# Shaping a minibinder against a peptidase C39 domain

The target is a peptidase C39 domain-containing protein from Acidobacteriaceae. The site considered here comprises a helical stretch and neighbouring loops, offering acidic side chains, small nonpolar patches and exposed backbone.

Target sequence: MKFPEWWTAPEELLDLDGHCGPIAAWSVLNYFGKSFTTAQIISACRHTKRYGVFAVHLAAGLKELGLQVSFHTEPDNDIGSFEMRGYRRLKRLGVPVENAIDLSDLLTLRRRRQIPIVLYDTPSESGHFSIILGTSRGMLRLAEGKLLPREEFIAAWTAPRILRQCVFAWV

Starting 63-residue binder: MKMTREDFEALVRRTEGDDELAYRAYTLAIVQLLRQGDPELKRLAHEEWRAAKERYRDRRLAQ

Here is the predicted structure of the unmutated complex.
Amino acid sequence: MKFPEWWTAPEELLDLDGHCGPIAAWSVLNYFGKSFTTAQIISACRHTKRYGVFAVHLAAGLKELGLQVSFHTEPDNDIGSFEMRGYRRLKRLGVPVENAIDLSDLLTLRRRRQIPIVLYDTPSESGHFSIILGTSRGMLRLAEGKLLPREEFIAAWTAPRILRQCVFAWV
Amino acid sequence: MKMTREDFEALVRRTEGDDELAYRAYTLAIVQLLRQGDPELKRLAHEEWRAAKERYRDRRLAQ
């Protein structure tokens, strides 16, 4: 099984404002051989034009679409009502909410075929979703086809608004 | 090996005027502060990191 190239995502997803969550969901579903319409993926993720996708809703959406899922986060002291509905979705779906993990643990789970969708800051975005596909000499290989130094990822992932959030998906 | 507040403040002065350098330097500082278990100084470093990131982004967009 191979991850689809990020830029081969359906045009309807590529054209969304805040599209990285739905594209990450599409990529993981395709990796596991599951086929859904773009409308199904967008709806399952609870994408909004204003905020894109919250990680908690992404996790819930992937579970609804037939994957096994876990969600890892630091404690969040500022949860709005829409995001709180995401936590209630996870509880109803039986998706575990776990403590945040470090990068070493994330890479261990990845080697066990649990696919990590990560949220992190970039210079151009506050909160960007990607998938860690592998490692190379202090670099992380990301689904968009770029290499990111581990230190830059760790800083961006542990940022206060990011809370080291990660969604694992498997079958 | 431990970064103190004084060490971080010196880093801020040393990178003054170069937002890309500041962003990269603060990235490494944050990793060190996470490793040494200093969440208060890490929070302050993230504030400087975010400010440098935004200035670096804004300067690139103005070009």

All structures and binding effects described here come from prediction, not from laboratory measurement. Each step modifies the template, meaning the best design so far. Residues numbered up to 63 belong to the binder, and all higher numbers to the target.

At the outset, the binder's second helix lies against target residues E151, E152, I154 and A155. Its third helix runs past the target's A155 to P160 and reaches P123.

## The helix-facing surface and its edges

Our model suggests that L34Y enhances recognition of the target. Leucine only grazes the target's I154 and T158, whereas tyrosine rests against both and against R164, and hydrogen-bonds to D102 and R164. The longer, hydroxyl-tipped ring appears to suit a spot where nonpolar surface meets charged residues. Although K42 gives up its hydrogen bond to the T158 side chain, this design becomes the template.

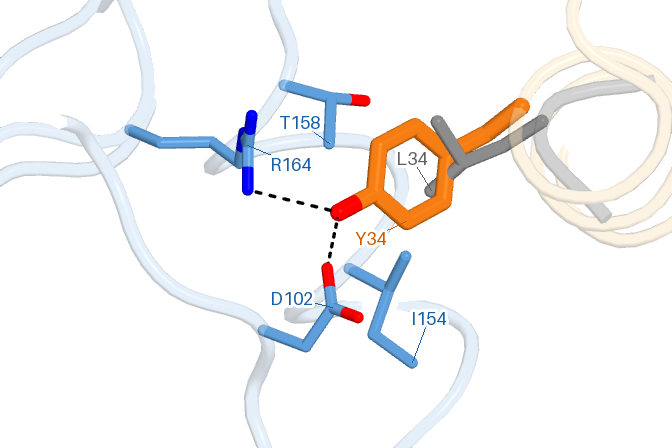
L34Y near target residues D102, I154, T158 and R164, with the old side chain gray, the new one orange and the target's residues blue. Here and below, any dashes link polar atoms that lie close in one sampled model; only those that persist from model to model count as bonds in the text.

Checked in silico, Y23D/K42R looks like a major downgrade. Y23 lies against the target's E152 and hydrogen-bonds to it, while aspartate makes no lasting contact and may be repelled by that glutamate. R42 exchanges lysine's hydrogen bond to the T158 backbone for a salt bridge with the target's E74, which does not rescue the pair.

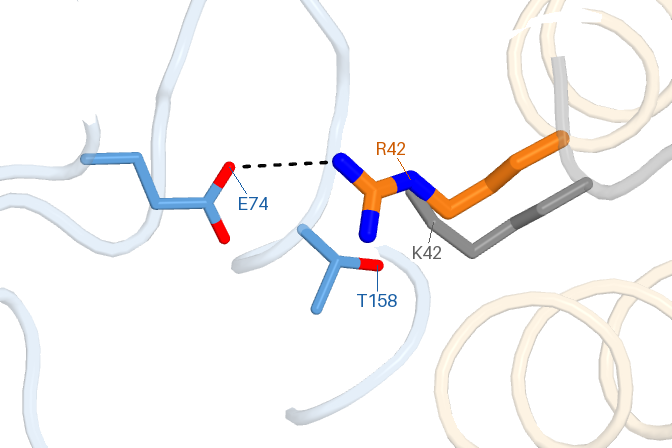
K42R with target residues E74 and T158.

For predicted binding, T27R/K53Y is strongly detrimental, and the model can no longer place the binder reliably. T27 sits against the target's E151 and E152, where arginine offers a complementary charge but may be too long. Tyrosine cannot reproduce the salt bridge from K53 to the target's D121. Either replacement could be responsible.

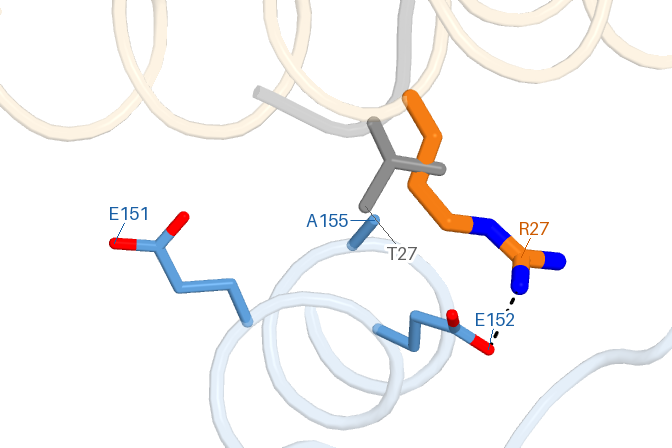
T27R beside target residues E151, E152 and A155.

The model indicates that Y23F/L28Q/K42R hinders recognition. F23 still lies on E152 but lacks the hydrogen-bonding hydroxyl, Q28 only brushes the E151 that leucine covered, and R42 again trades the T158 backbone for E74. The decline is milder than with Y23D/K42R, which is consistent with an aromatic ring being useful at position 23.

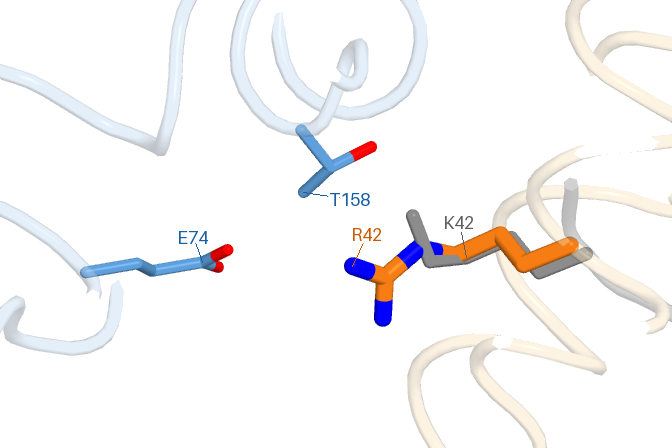
K42R and the target's E74 and T158.

In silico, Y34M/K42Q/R57W looks like a severe downgrade, with no dependable binding arrangement. Methionine cannot form tyrosine's hydrogen bonds to D102 and R164. The other replacements alter the side chains that bond to the target backbone at T158 and P123, so the loss has several possible sources.

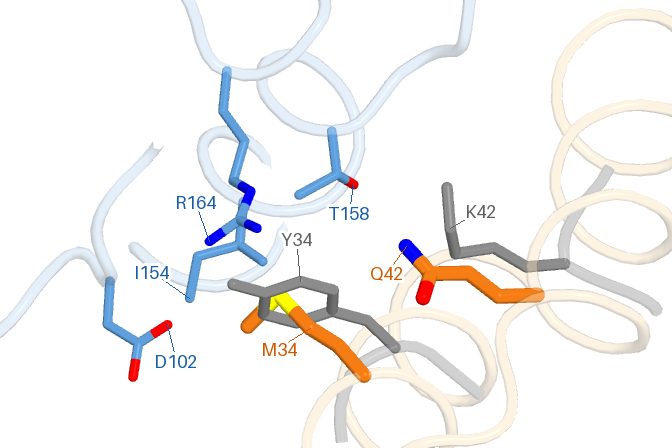
Y34M/K42Q near target residues D102, I154, T158 and R164.

## The target loop around P123

For binding to the target, T15V/K53G is predicted to be beneficial. Position 15, in the first helix, has no persistent target contact with either side chain. Glycine gives up the D121 salt bridge and T122 backbone hydrogen bond of K53 and only skims P123, while Y23 gains contact with that proline. Removing lysine may let its neighbours approach the loop, but the contacts do not clearly explain the gain. Both replacements enter the template.

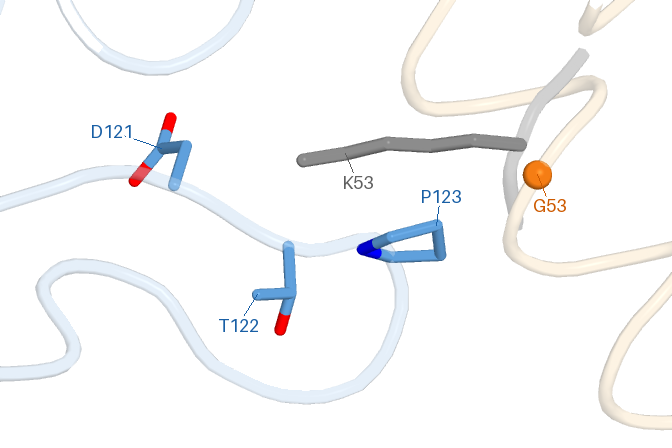
K53G opposite target residues D121, T122 and P123.

Our model suggests that D38N/R50K/E54Q enhances recognition. In the template, R50 now holds the D121 salt bridge and the T122 backbone bond. Lysine keeps both, adds a hydrogen bond to the backbone of the target's E125 and leans on P123, so its compact amine may fit this loop better. N38, in a binder loop, stays clear of the target, Q54 touches P123 more lightly than glutamate did, and R57 loses its backbone bond to P123. Credit cannot be divided, and all three replacements are carried forward.

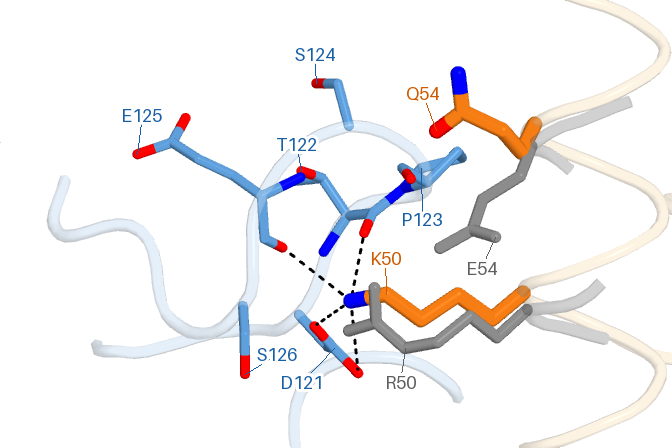
R50K/E54Q along the target loop from D121 to S126.

## Contacts along the second and third helices

Tested computationally, H46L looks like a large downgrade and leaves the binder's placement uncertain. H46 hydrogen-bonds to the backbone of the target's A155 while resting against A159 and P160. Leucine supplies nonpolar bulk but neither a hydrogen bond nor a flat ring, which suggests that this spot needs more than hydrophobic filling.

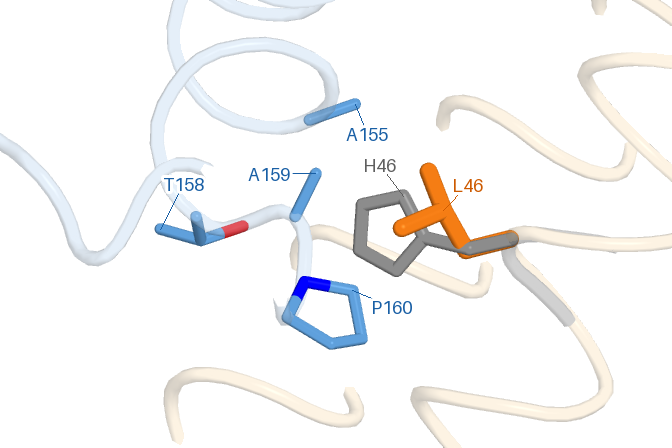
H46L laid onto the earlier design's pose, with target residues A155, T158, A159 and P160.

For modelled binding, Y34L/G53D is highly detrimental. Leucine retains T158 but loses I154 and R164, reversing the earlier replacement. D53 contacts P123, yet it brings a negative charge toward an acidic loop, and K50 loses its bond to E125. Both changes plausibly contribute.

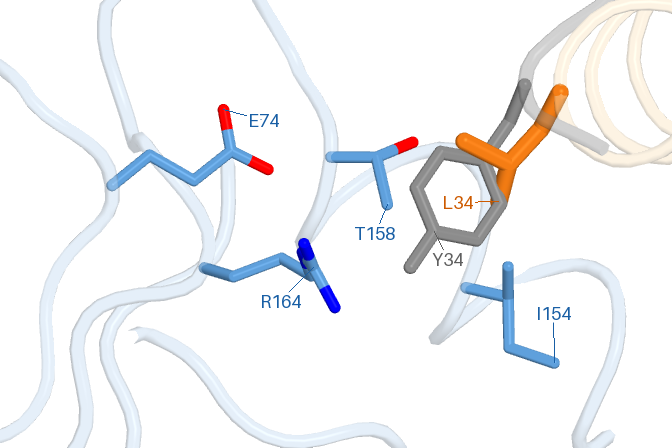
Y34L with target residues E74, I154, T158 and R164.

The model suggests that Y23K/K50A greatly hinders recognition. Neither new side chain holds on to the target. Lysine at 23 does not pair with E152 despite its opposite charge, and alanine at 50 is too short and nonpolar to engage D121 or the loop backbone.

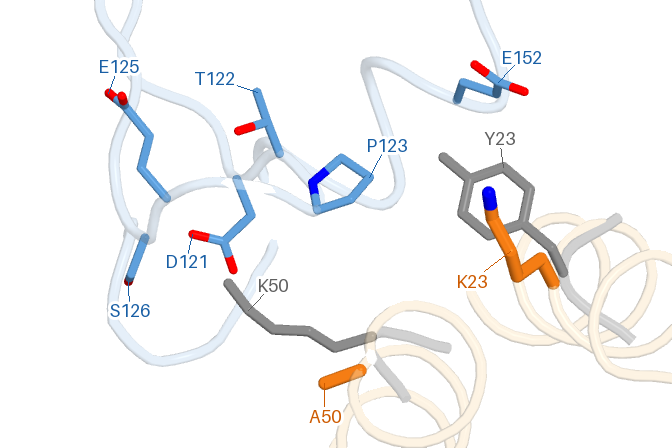
Y23K/K50A near the target's D121, T122, P123, E125 and E152.

Checked in silico, Y23S/P39R/K50R looks like a steep downgrade. Serine keeps a hydroxyl but apparently lacks the reach to deliver it to E152. R50 preserves the links to D121 and T122 but loses E125 and P123. Position 39 remains out of contact, although an effect on the third helix itself cannot be excluded.

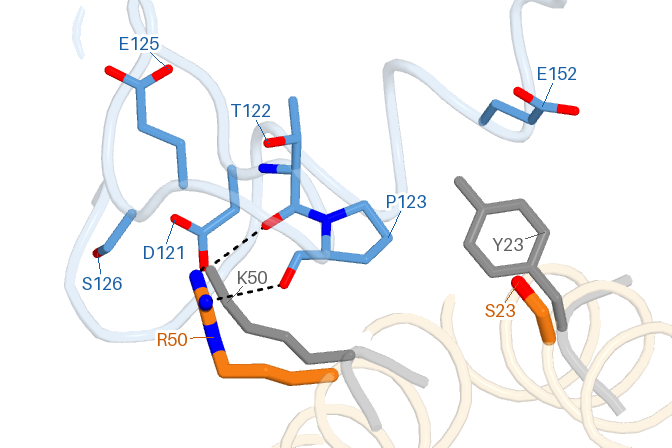
Y23S/K50R near the target's D121, T122, P123, E125 and E152.

For predicted binding, L28F/V31A/K42V is very detrimental. F28 covers E151 as leucine did, but A31 no longer reaches E151 or I154, and V42 cannot hydrogen-bond to the T158 backbone. Y34 also slips off I154, so the shorter side chains may loosen this whole patch.

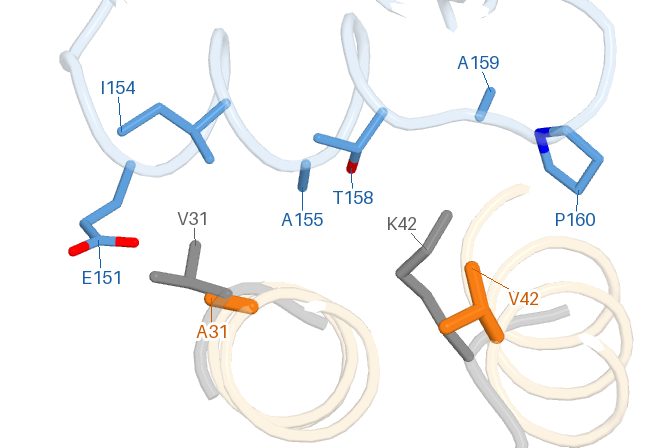
V31A/K42V beside target residues E151, I154, A155 and T158.

## The surface around A155 and P160

Our model suggests that I30M hinders recognition. Methionine still meets the target's A155, and V31 and K42 gain contacts, but T27 leaves E151 and Y34 leaves I154. The longer, more flexible side chain may shift how the second helix sits.

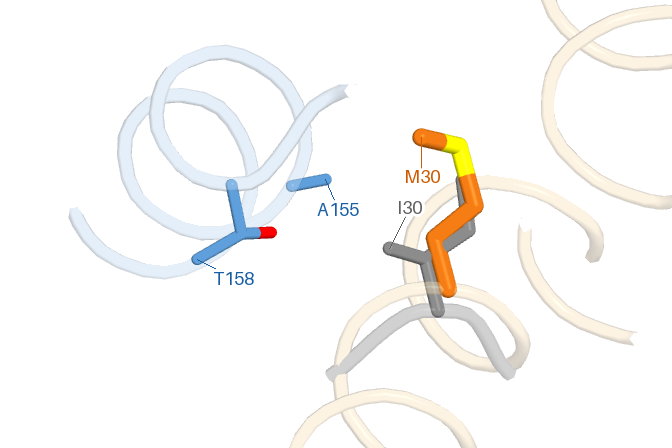
I30M with target residues A155 and T158.

In silico, Y23R/V31I/Q54V looks like a major downgrade, and no credible complex emerges. Arginine replaces the ring that spans P123 and E152, while isoleucine adds bulk where valine already meets E151 and I154. Q54 is only marginally in contact, making it a less likely cause, though none is isolated.

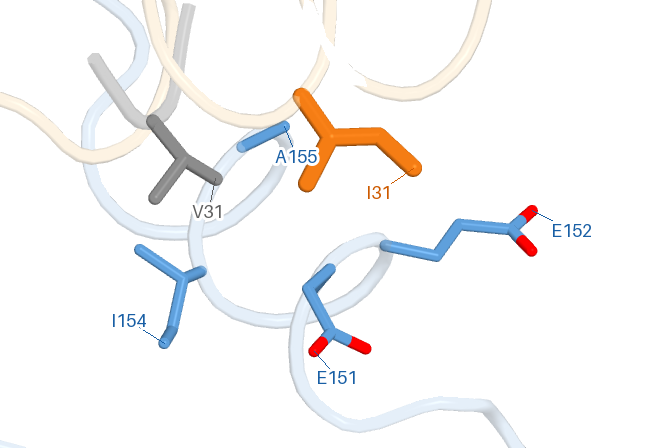
V31I laid onto the earlier design's pose, with target residues E151, E152, I154 and A155.

For binding to the target, R43H is predicted to be essentially neutral. Both side chains lie against the target's P160, so this contact seems not to depend on arginine's charge or length. The template keeps R43.

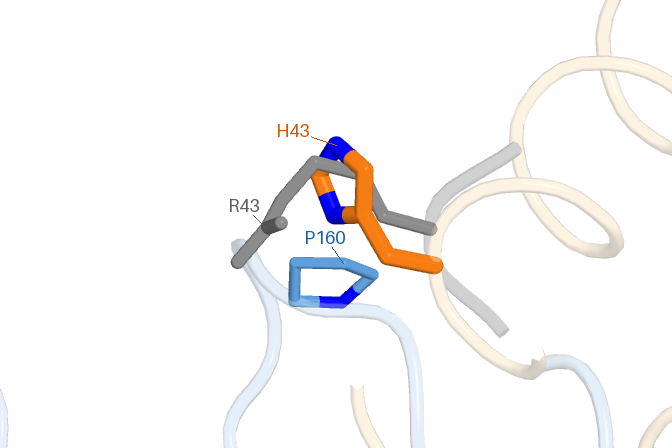
R43H next to target residue P160.

The model suggests that I30W severely hinders recognition, and it finds no trustworthy placement for the binder. Isoleucine lies directly against A155, and the large indole probably cannot fit without pushing the helices apart. This agrees with the milder penalty for methionine.

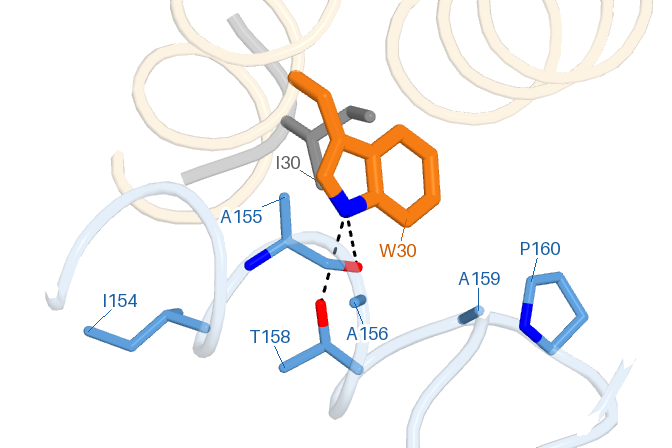
I30W against the target stretch from I154 to P160.

Checked in silico, L28K/I30Y/Q54N looks like a large downgrade, again without a reliable complex. Tyrosine at 30 plausibly crowds A155 as tryptophan would. However, lysine also replaces the leucine on E151, and asparagine shortens a side chain at the edge of the P123 loop, so tyrosine cannot take sole blame.

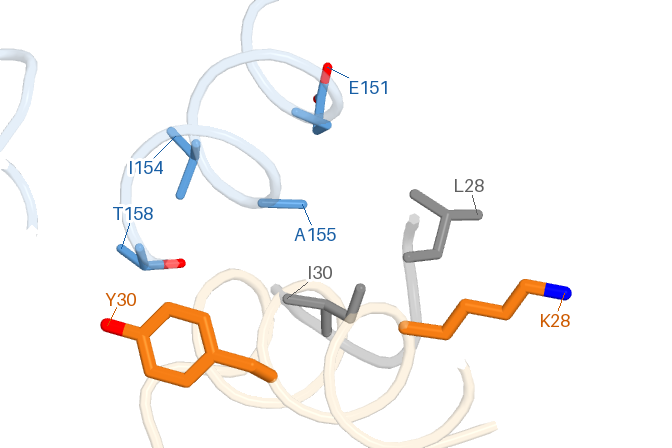
L28K/I30Y near target residues E151, I154, A155 and T158.

## The resulting design

The best design carries T15V/L34Y/D38N/R50K/K53G/E54Q. It is predicted to bind far better than the starting design, and its interface is modelled with confidence.

Its sequence is: MKMTREDFEALVRRVEGDDELAYRAYTLAIVQLYRQGNPELKRLAHEEWKAAGQRYRDRRLAQ

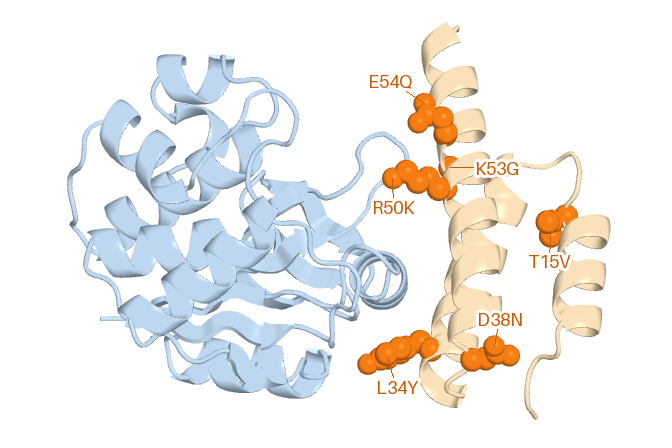
The whole final complex, with the target pale blue, the binder pale orange and side chains that differ from the start as orange spheres.

## What this target asks of a binder

Against the target helix, the predictions favor compact side chains at binder positions T27, L28, I30 and V31, flanked by tyrosines. Y34 covers I154 and T158 and hydrogen-bonds to R164, while Y23 spans P123 and E152 and hydrogen-bonds to the latter.

On the third helix, they favor side chains that bond to exposed target backbone: K42 at T158, H46 at A155, and K50 at T122 and E125, where it also pairs with D121. W49 rests on D121 and A156, and R57 on S124. Glycine is accommodated at 53, and position 43 accepts arginine or histidine.

The clearest things to avoid are a longer or bulkier residue at 30 and leucine at 46. These, like the preference for tyrosine at 34, rest on single replacements, whereas the preferences at 23, 27, 28, 31, 42, 50 and 53 are inferred from combinations. Opposite charge alone appears insufficient: every design placing lysine or arginine at 23, 27 or 28, facing the target's E151 and E152, is predicted to bind far worse than its template.